Q: The target is a putative peroxiredoxin: MATIKVGDAAPQGTFNYVPYSPELESGAACGIPVKLNIDEWKGKKVVLISVPGAFTPTCHVNHIPPYLEKFEEFKAKGVDVIAVLAANDAFVMSGWGRFLGFKDKILALSDTGAEWSKALGLTVDLSAVGFGTRTARYAIVLDDLKVKYLGVEPERGVTVSGAEAVLAAL

The starting nanobody, numbered sequentially along its chain, is: QVQLQESGGGLVQPGGSLRLSCAASGFIFSDYAMSWVRQAPGEGREWVSSIGKDGGSTYYADSVKGRFTIARDNVKNTLYLLMDSLKSDDTAVYYCARLPGYYSEISWGQGTQVTVSS

The two are predicted to dock like this:
């Protein structure tokens, strides 16, 4: 159950990720994870999409690719940053972003331990099926670190957290 | 109290047409983007179409492009889905959704059944 509402300030936090560079595409290098503090997004319009797991069927096939396909539409609507979050570690997120073709357009961030999503009340315990604690499926739009959109999926499927629904609301 | 009430569903043969309506009340309709979402038996919810608050931006799932048209009437506070060239794969309960906006969470309608059967 979400504890954050549209109009609230985003909670403080950090994410881990491997910054994109073209040499990672060869597969011969893994890069080095660094931290991203959410305060770096002050004054920016940010679309964050959180998923239960990298490479899992709905996330990989249905949810995330449309954000890349419509990247230019998001930029035309004034979006400065698009990022995908999952509880997977930064190396998994880096590999997943390369597989999906994110390059320098979309950030693939680890919400390590789902800690940032936990602060929003948006975690799910998937330990019974071997996933551990994960984030719910949601999209959130931040404008200068204030929540302007929060679309949490009520059940399986991509509806209000999908690229097209978010674009319609921007 | 936010209310979204769908209507216009029914039984139709393949190739047929239907118009769904979603009557909105309890909020300022013109302040919100809206979506249609469907759910076939035993499946998760599938996004169908979305429309911006002024009606200028429209988006469609690939499975319905060219066959379905989303529209809104901000005077009558009504969202529409015009469905042409219906296929058996379009059989589902269709839900109207008000997307999040200023100080507001997502609201869902109760759904209307569309059945496409020969």
């Amino acid at each position: 159950m979400a504890t954050i509402k549209v109009g609230d300030a985003a909670p403080q936090g950090t994410f881990n990720y491997v910054p994109y560079s073209p040499e990672l595409e060869s597969g011969a290098a893994c890069g080095i994870p660094v931290k991203l503090n959410i305060d770096e997004w002050k004054g920016k319009k940010v679309v964050l999409i959180s998923v239960p797991g990298a490479f899992t069927p709905t996330c990989h096939v249905n949810h995330i690719p449309p954000y890349l396909e419509k990247f230019e539409e998001f930029k035309a609507k004034g979006v400065d940053v698009i990022a995908v979050l999952a509880a997977n570690d930064a190396f998994v997120m880096s590999g997943w972003g390369r597989f999906l073709g994110f390059k320098d357009k979309i950030l693939a961030l680890s919400d390590t331990g789902a800690e940032w999503s936990k602060a929003l009340g948006l975690t799910v315990d998937l330990s019974a099926v071997g996933f551990g604690t994960r984030t719910a499926r949601y999209a959130i739009v931040l404008d200068d670190l204030k929540v302007k959109y929060l679309g949490v999926e009520p059940e399986r499927g991509v509806t209000v957290s999908g690229a097209e629904a978010v674009l319609a609301a921007l | 109290q936010v209310q979204l009430q769908e209507s216009g569903g029914g039984l139709v043969q393949p190739g047929g047409s239907l118009r769904l309506s979603c009557a909105a009340s309890g909020f300022i309709f013109s302040d919100y983007a809206m979506s249609w979402v469907r759910q076939a038996p035993g499946e998760g919810r599938e996004w169908v179409s979305s429309i911006g608050k002024d009606g200028g931006s429209t988006y469609y799932a690939d499975s319905v492009k060219g066959r379905f048209t989303i529209a809104r009437d901000n005077v009558k506070n009504t969202l529409y889905l015009l469905m042409d060239s219906l296929k058996s794969d379009d059989t589902a309960v269709y839900y109207c959704a008000r997307l999040p906006g200023y100080y507001s969470e997502i609201s869902w309608g109760q759904g209307t059944q569309v059945t496409v059967s020969s």

A: Every structure and effect here is a computed prediction, with no experiment to confirm it.

Q: Should the first change, G52S, be considered a downgrade from the starting design?

A: No, it is a predicted upgrade and becomes the parent, the design that further changes build on. Both glycine and serine at this CDR2 position only graze the target's Ala168, so the contacts don't explain the gain. Serine may steady the loop.

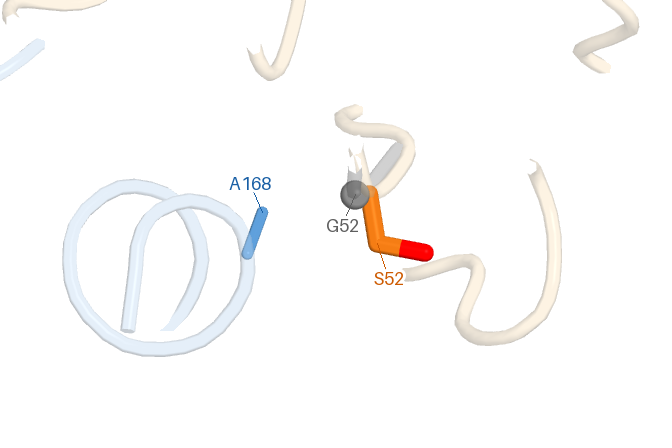
G52S beside target Ala168, with the old side chain gray, the new one orange and the target's residues blue. Each close-up shows one of several predicted models, with close polar atoms joined by dashes; the discussion ignores those that don't recur across predictions.

Q: Does S57H+Y59T gain or lose affinity compared with the parent?

A: It loses a great deal of predicted affinity, and no reliable binding pose emerges. In the parent's CDR2, Ser57 only brushes target Lys77, whereas Tyr59 hydrogen-bonds to target Glu73 and rests against the helical residues Glu164, Leu167 and Ala168. Losing the tyrosine is the likelier cause, though the changes aren't separated.

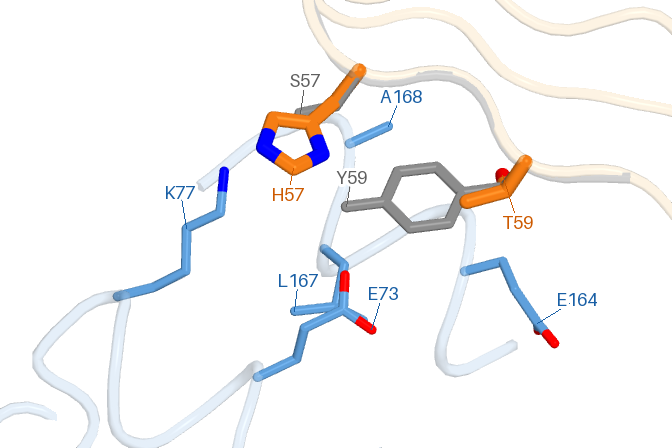
S57H+Y59T laid onto the parent's pose, with target Glu73, Lys77, Glu164, Leu167 and Ala168.

Q: Does P100L bind less well than the parent?

A: Yes, far less well in the prediction. Pro100 in CDR3 sits against Tyr149 on a target strand, while the leucine variant has no dependable pose. Leucine may be too bulky for that spot.

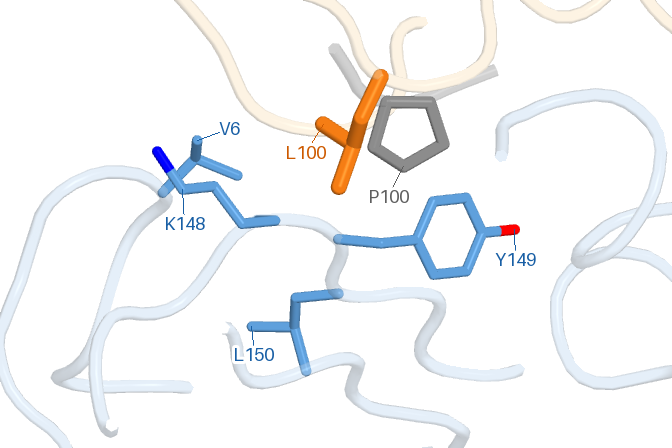
P100L with target Val6, Lys148, Tyr149 and Leu150.

Q: Would S35K hurt the binder's grip?

A: Yes, it is expected to weaken binding severely. Ser35 in CDR1 lies just within reach of target Ala165, and with lysine the binder can't be placed with confidence. A long, charged side chain probably finds neither room nor a partner there.

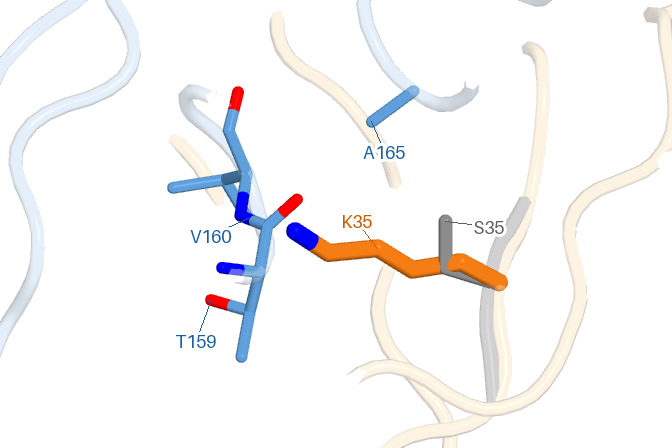
S35K laid onto the parent's pose, with target Thr159, Val160 and Ala165.

Q: What does I51L+Y59G do to the strength of the complex?

A: It greatly weakens the modelled complex, leaving the pose uncertain. Ile51 in CDR2 hardly meets target Ala168, while glycine removes the entire side chain through which binder Tyr59 holds the target's helices. Suspicion again falls on position 59, though Leu51 could contribute.

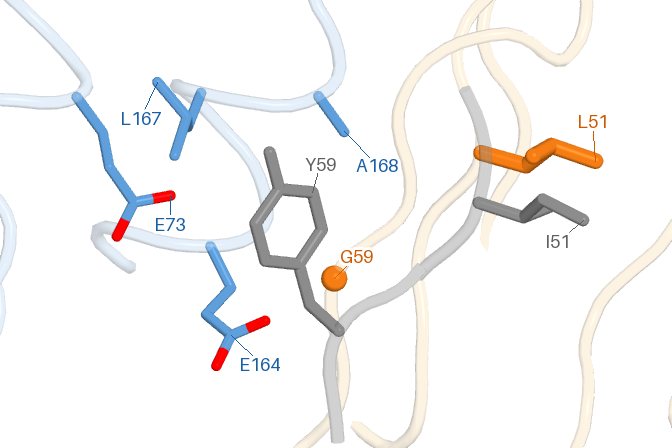
I51L+Y59G with target Glu73, Glu164, Leu167 and Ala168.

Q: Is A33H+S35D a downgrade from the parent?

A: Yes, a steep predicted downgrade, with no trustworthy pose. In CDR1, Ala33 nestles against target Ala168 and Ala169, and Ser35 skims target Ala165. This alanine-rich helix seems to suit small neighbors. Histidine could crowd it, aspartate could bury a charge, or both.

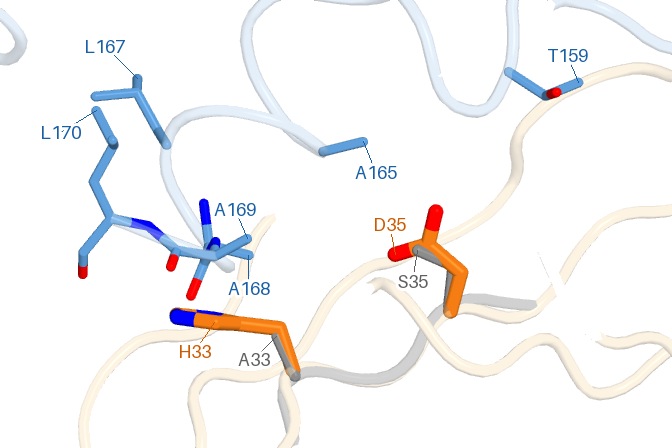
A33H+S35D laid onto the parent's pose, with target residues including Ala165, Ala168 and Ala169.

Q: Does L99I gain or lose affinity?

A: It loses predicted affinity heavily. Leu99 in CDR3 fits against target Val160 and Ala165, and isoleucine yields no convincing complex. The two side chains are equal in size and both hydrophobic, so shape appears to matter: isoleucine branches closer to the backbone.

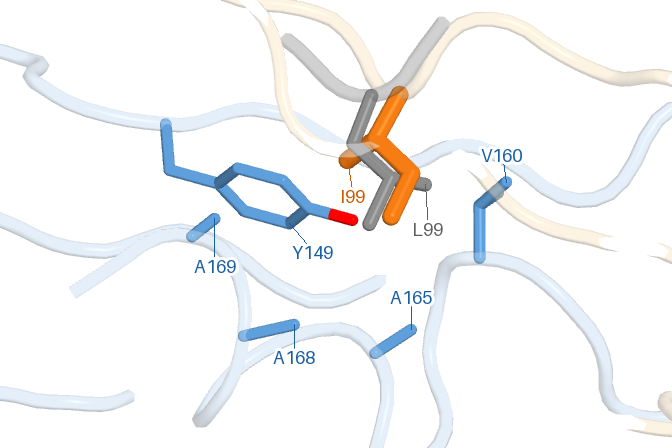
L99I with target Tyr149, Val160, Ala165, Ala168 and Ala169.

Q: Does K53R+Y102R bind less well than the parent?

A: No, it is predicted to bind better, and both changes carry forward. In CDR2, Lys53 has no lasting contact, whereas Arg53 hydrogen-bonds to the backbone of target Ala169, at a helix end where carbonyls are often available. In CDR3, Tyr102 grazes target Val6 and Lys148, and Arg102 grazes only Val6. This round alone can't divide the credit.

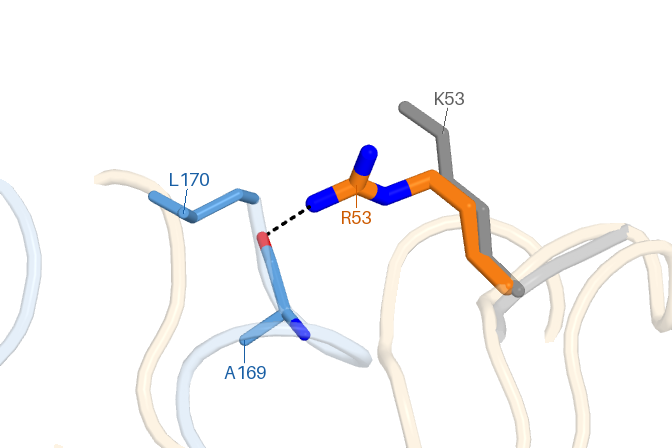
K53R with target Ala169 and Leu170.

Q: Would reverting one of them, with R102Y, hurt the grip?

A: Yes, predicted binding weakens, so Arg102 stays. With Arg53 held constant, this shows that the binder's Arg102 contributes in its own right. Its faint touch on target Val6 disappears with tyrosine, but that seems too little to explain the difference.

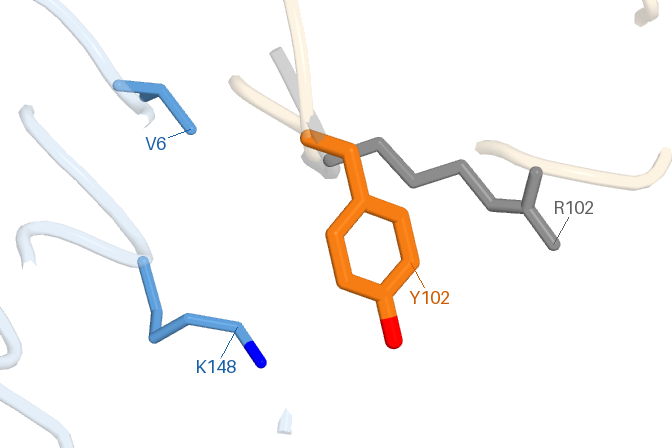
R102Y with target Val6 and Lys148.

Q: What does Y59I do to the strength of the complex?

A: It sharply weakens the computed complex, and the pose becomes unreliable. This isolates binder Tyr59, which lies against target Glu73, Glu164, Leu167 and Ala168 and hydrogen-bonds to Glu73. Hydrophobicity alone seems insufficient, since isoleucine lacks the reach, the flat ring and the hydroxyl.

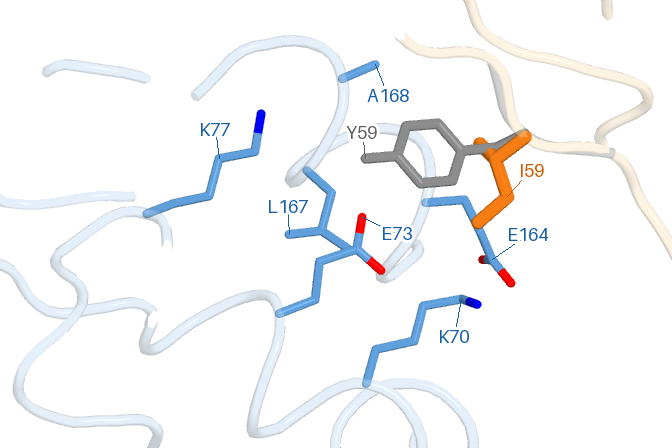
Y59I laid onto the parent's pose, with target residues including Glu73, Glu164, Leu167 and Ala168.

Q: Should Y32L+L99T count as a downgrade?

A: Yes, a large one in the prediction. Position 32 in CDR1 makes no steady contact with either side chain. Binder Thr99 gives up leucine's packing on target Val160 and Ala165 and merely brushes Tyr149. Binder Pro100 gains contact with target Gly151, but the framework loses hydrogen bonds from Gln39 to target Glu155 and from the Gly42 and Arg45 backbones to target Arg156. Losing Leu99 may shift the whole binder, although Y32L can't be cleared.

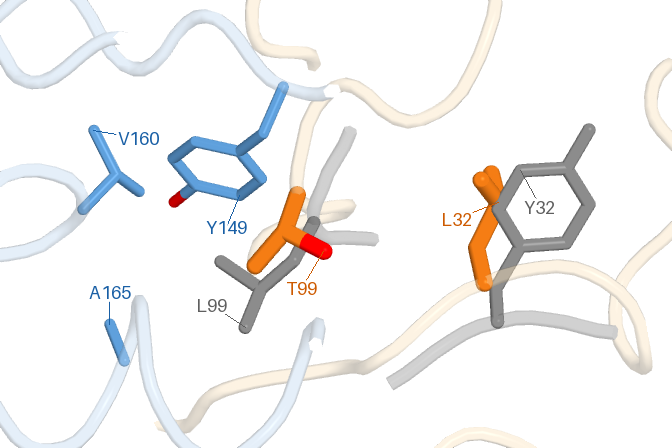
Y32L+L99T with target Tyr149, Val160 and Ala165.

Q: Does E105K gain or lose affinity against the parent?

A: It loses predicted affinity. Glu105 in CDR3 lightly touches target Lys5 and Val6. Lysine keeps neither contact, and framework Trp108 also comes away from target Val160. Repulsion from the target's Lys5 is a plausible cause.

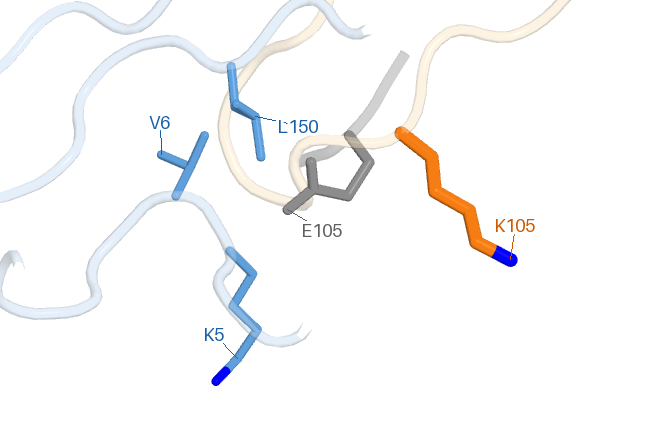
E105K with target Lys5, Val6 and Leu150.

Q: Does Y59N+Y103K bind less well?

A: Yes, it is expected to bind far less well, with no credible pose. In the parent, Tyr103 in CDR3 leans on target Gly7, and Tyr59 spans target Glu73 and the helix around Leu167. Asparagine can hydrogen-bond but is short and has no ring, which fits the other losses at position 59. The effect of Lys103 remains unknown.

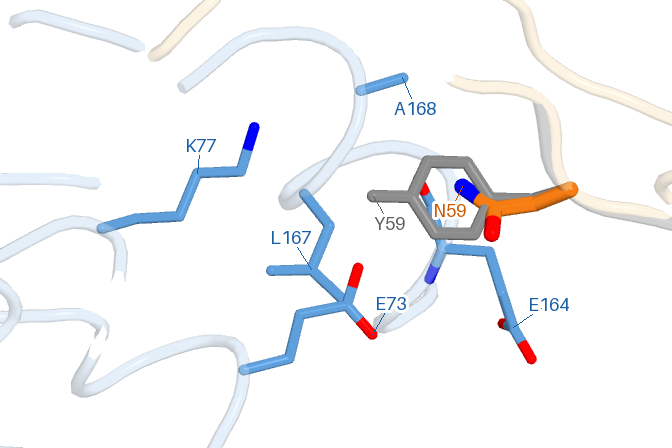
Y59N laid onto the parent's pose, with target Glu73, Lys77, Glu164, Leu167 and Ala168.

Q: Would L99N loosen the binder's hold?

A: Yes, modelled binding drops steeply, and no clear pose remains. A polar amide is presumably a poor substitute for leucine against the target's nonpolar Val160 and Ala165.

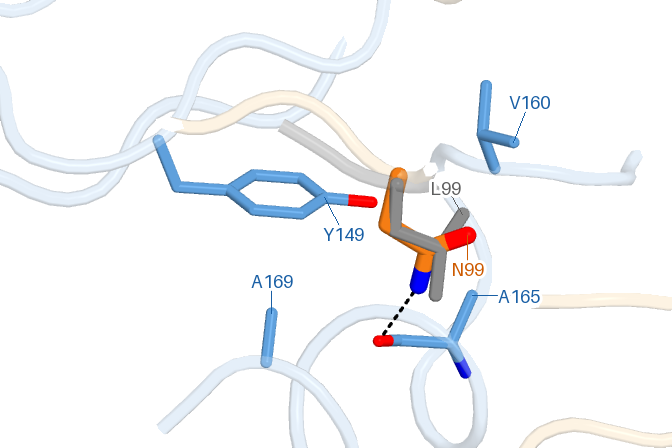
L99N with target Tyr149, Val160, Ala165 and Ala169.

Q: What does P100S do to the complex?

A: It strengthens the predicted complex and joins the parent. Binder Ser100 keeps proline's packing against target Tyr149 and Leu150 and adds a hydrogen bond to the Leu150 backbone. A small polar residue seems able to engage this strand without the crowding suspected for leucine.

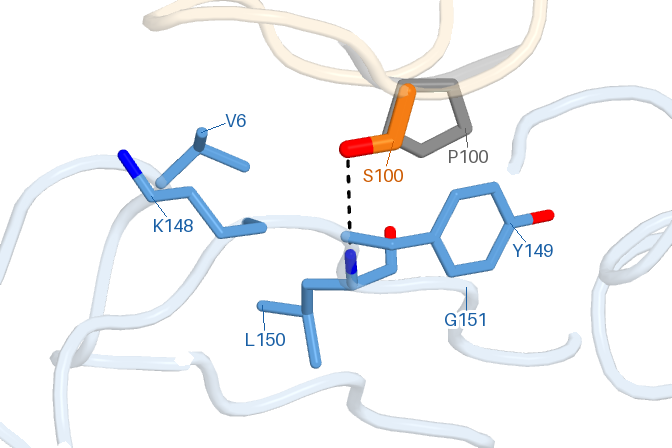
P100S with target Val6, Lys148, Tyr149, Leu150 and Gly151.

Q: Is S100I+S104V a step down from that parent?

A: Yes, a big predicted step down, with the pose left in doubt. Isoleucine has no hydroxyl to offer the backbone of target Leu150, and its bulk recalls P100L. Ser104, also in CDR3, only skims target Val6, so position 100 is the stronger suspect, though it isn't isolated here.

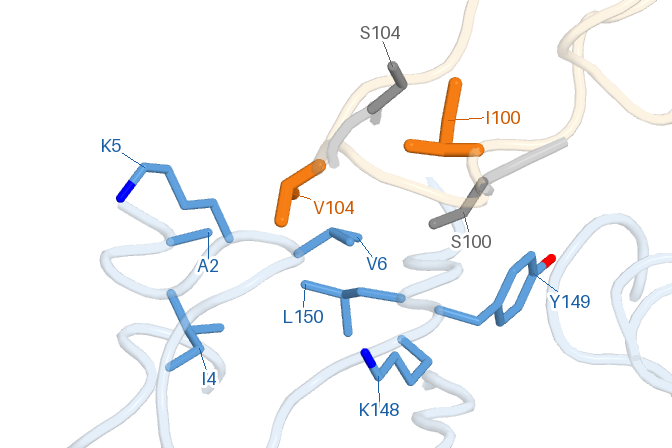
S100I+S104V with target residues including Val6, Lys148, Tyr149 and Leu150.

Q: Does Y103G gain or lose affinity?

A: It gains predicted affinity and becomes the parent. The binder trades Tyr103's packing on target Gly7 for a faint contact with target Val6, while its Leu99 now also reaches target Ala169. Removing the ring or freeing the backbone may let CDR3 settle more snugly.

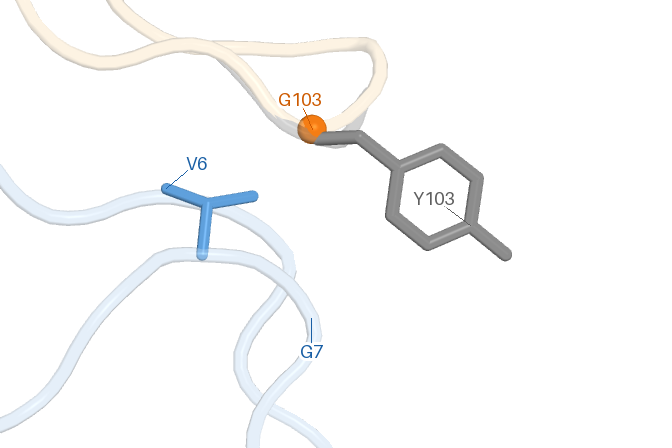
Y103G with target Val6 and Gly7.

Q: Does I106G bind less well than the parent?

A: No, about as well in the prediction, and the parent keeps Ile106. Glycine gives up this CDR3 residue's contact with target Val160, and binder Ser100 stops packing against target Tyr149. Those contacts appear dispensable here, or something unseen offsets their loss.

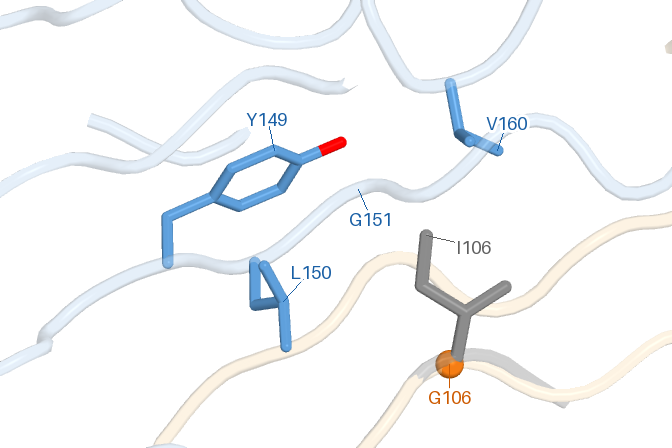
I106G with target Tyr149, Leu150, Gly151 and Val160.

Q: Which design comes out best overall?

A: The one carrying G52S+K53R+P100S+Y102R+Y103G, which has a confidently modelled interface and is predicted to bind far better than the start: QVQLQESGGGLVQPGGSLRLSCAASGFIFSDYAMSWVRQAPGEGREWVSSISRDGGSTYYADSVKGRFTIARDNVKNTLYLLMDSLKSDDTAVYYCARLSGRGSEISWGQGTQVTVSS

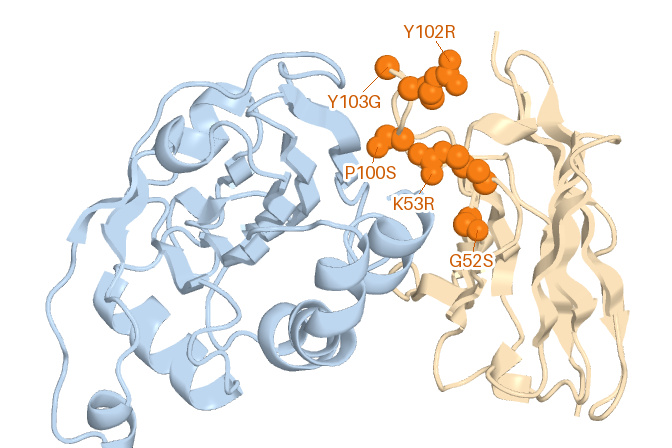
The whole final complex, with the target pale blue, the binder pale orange and the side chains that differ from the start as orange spheres.

Q: What does this target want from a binder?

A: The predictions favor two anchors on the binder: leucine at 99 against target Val160, Ala165 and Ala169, and tyrosine at 59, lying across target Glu164, Leu167 and Ala168 and hydrogen-bonding to Glu73. Every variant that replaces either fares far worse, even with isoleucine.

The framework also holds the target loop from Pro154 to Val160. Binder Val37, Trp47 and Trp108 supply packing, Gln39 and Gly42 supply hydrogen bonds, and Arg45 forms a salt bridge with target Glu155. No round varies these positions, so their importance is inferred from contacts alone.

Elsewhere on the binder, the predictions favor small residues at 33 and 35 facing the alanine-rich helix, serine at 52 and 100, glycine at 103 and arginine at 102. Arg53 bonds to the helix end, though its separate benefit is untested. Glutamate suits 105, which in the final design rests against target Lys5 and Val6 and hydrogen-bonds to the Val6 backbone, while 106 tolerates losing its side chain. The predictions argue against lysine at 35 or 105, bulky aliphatic residues at 100, and polar or beta-branched residues at 99.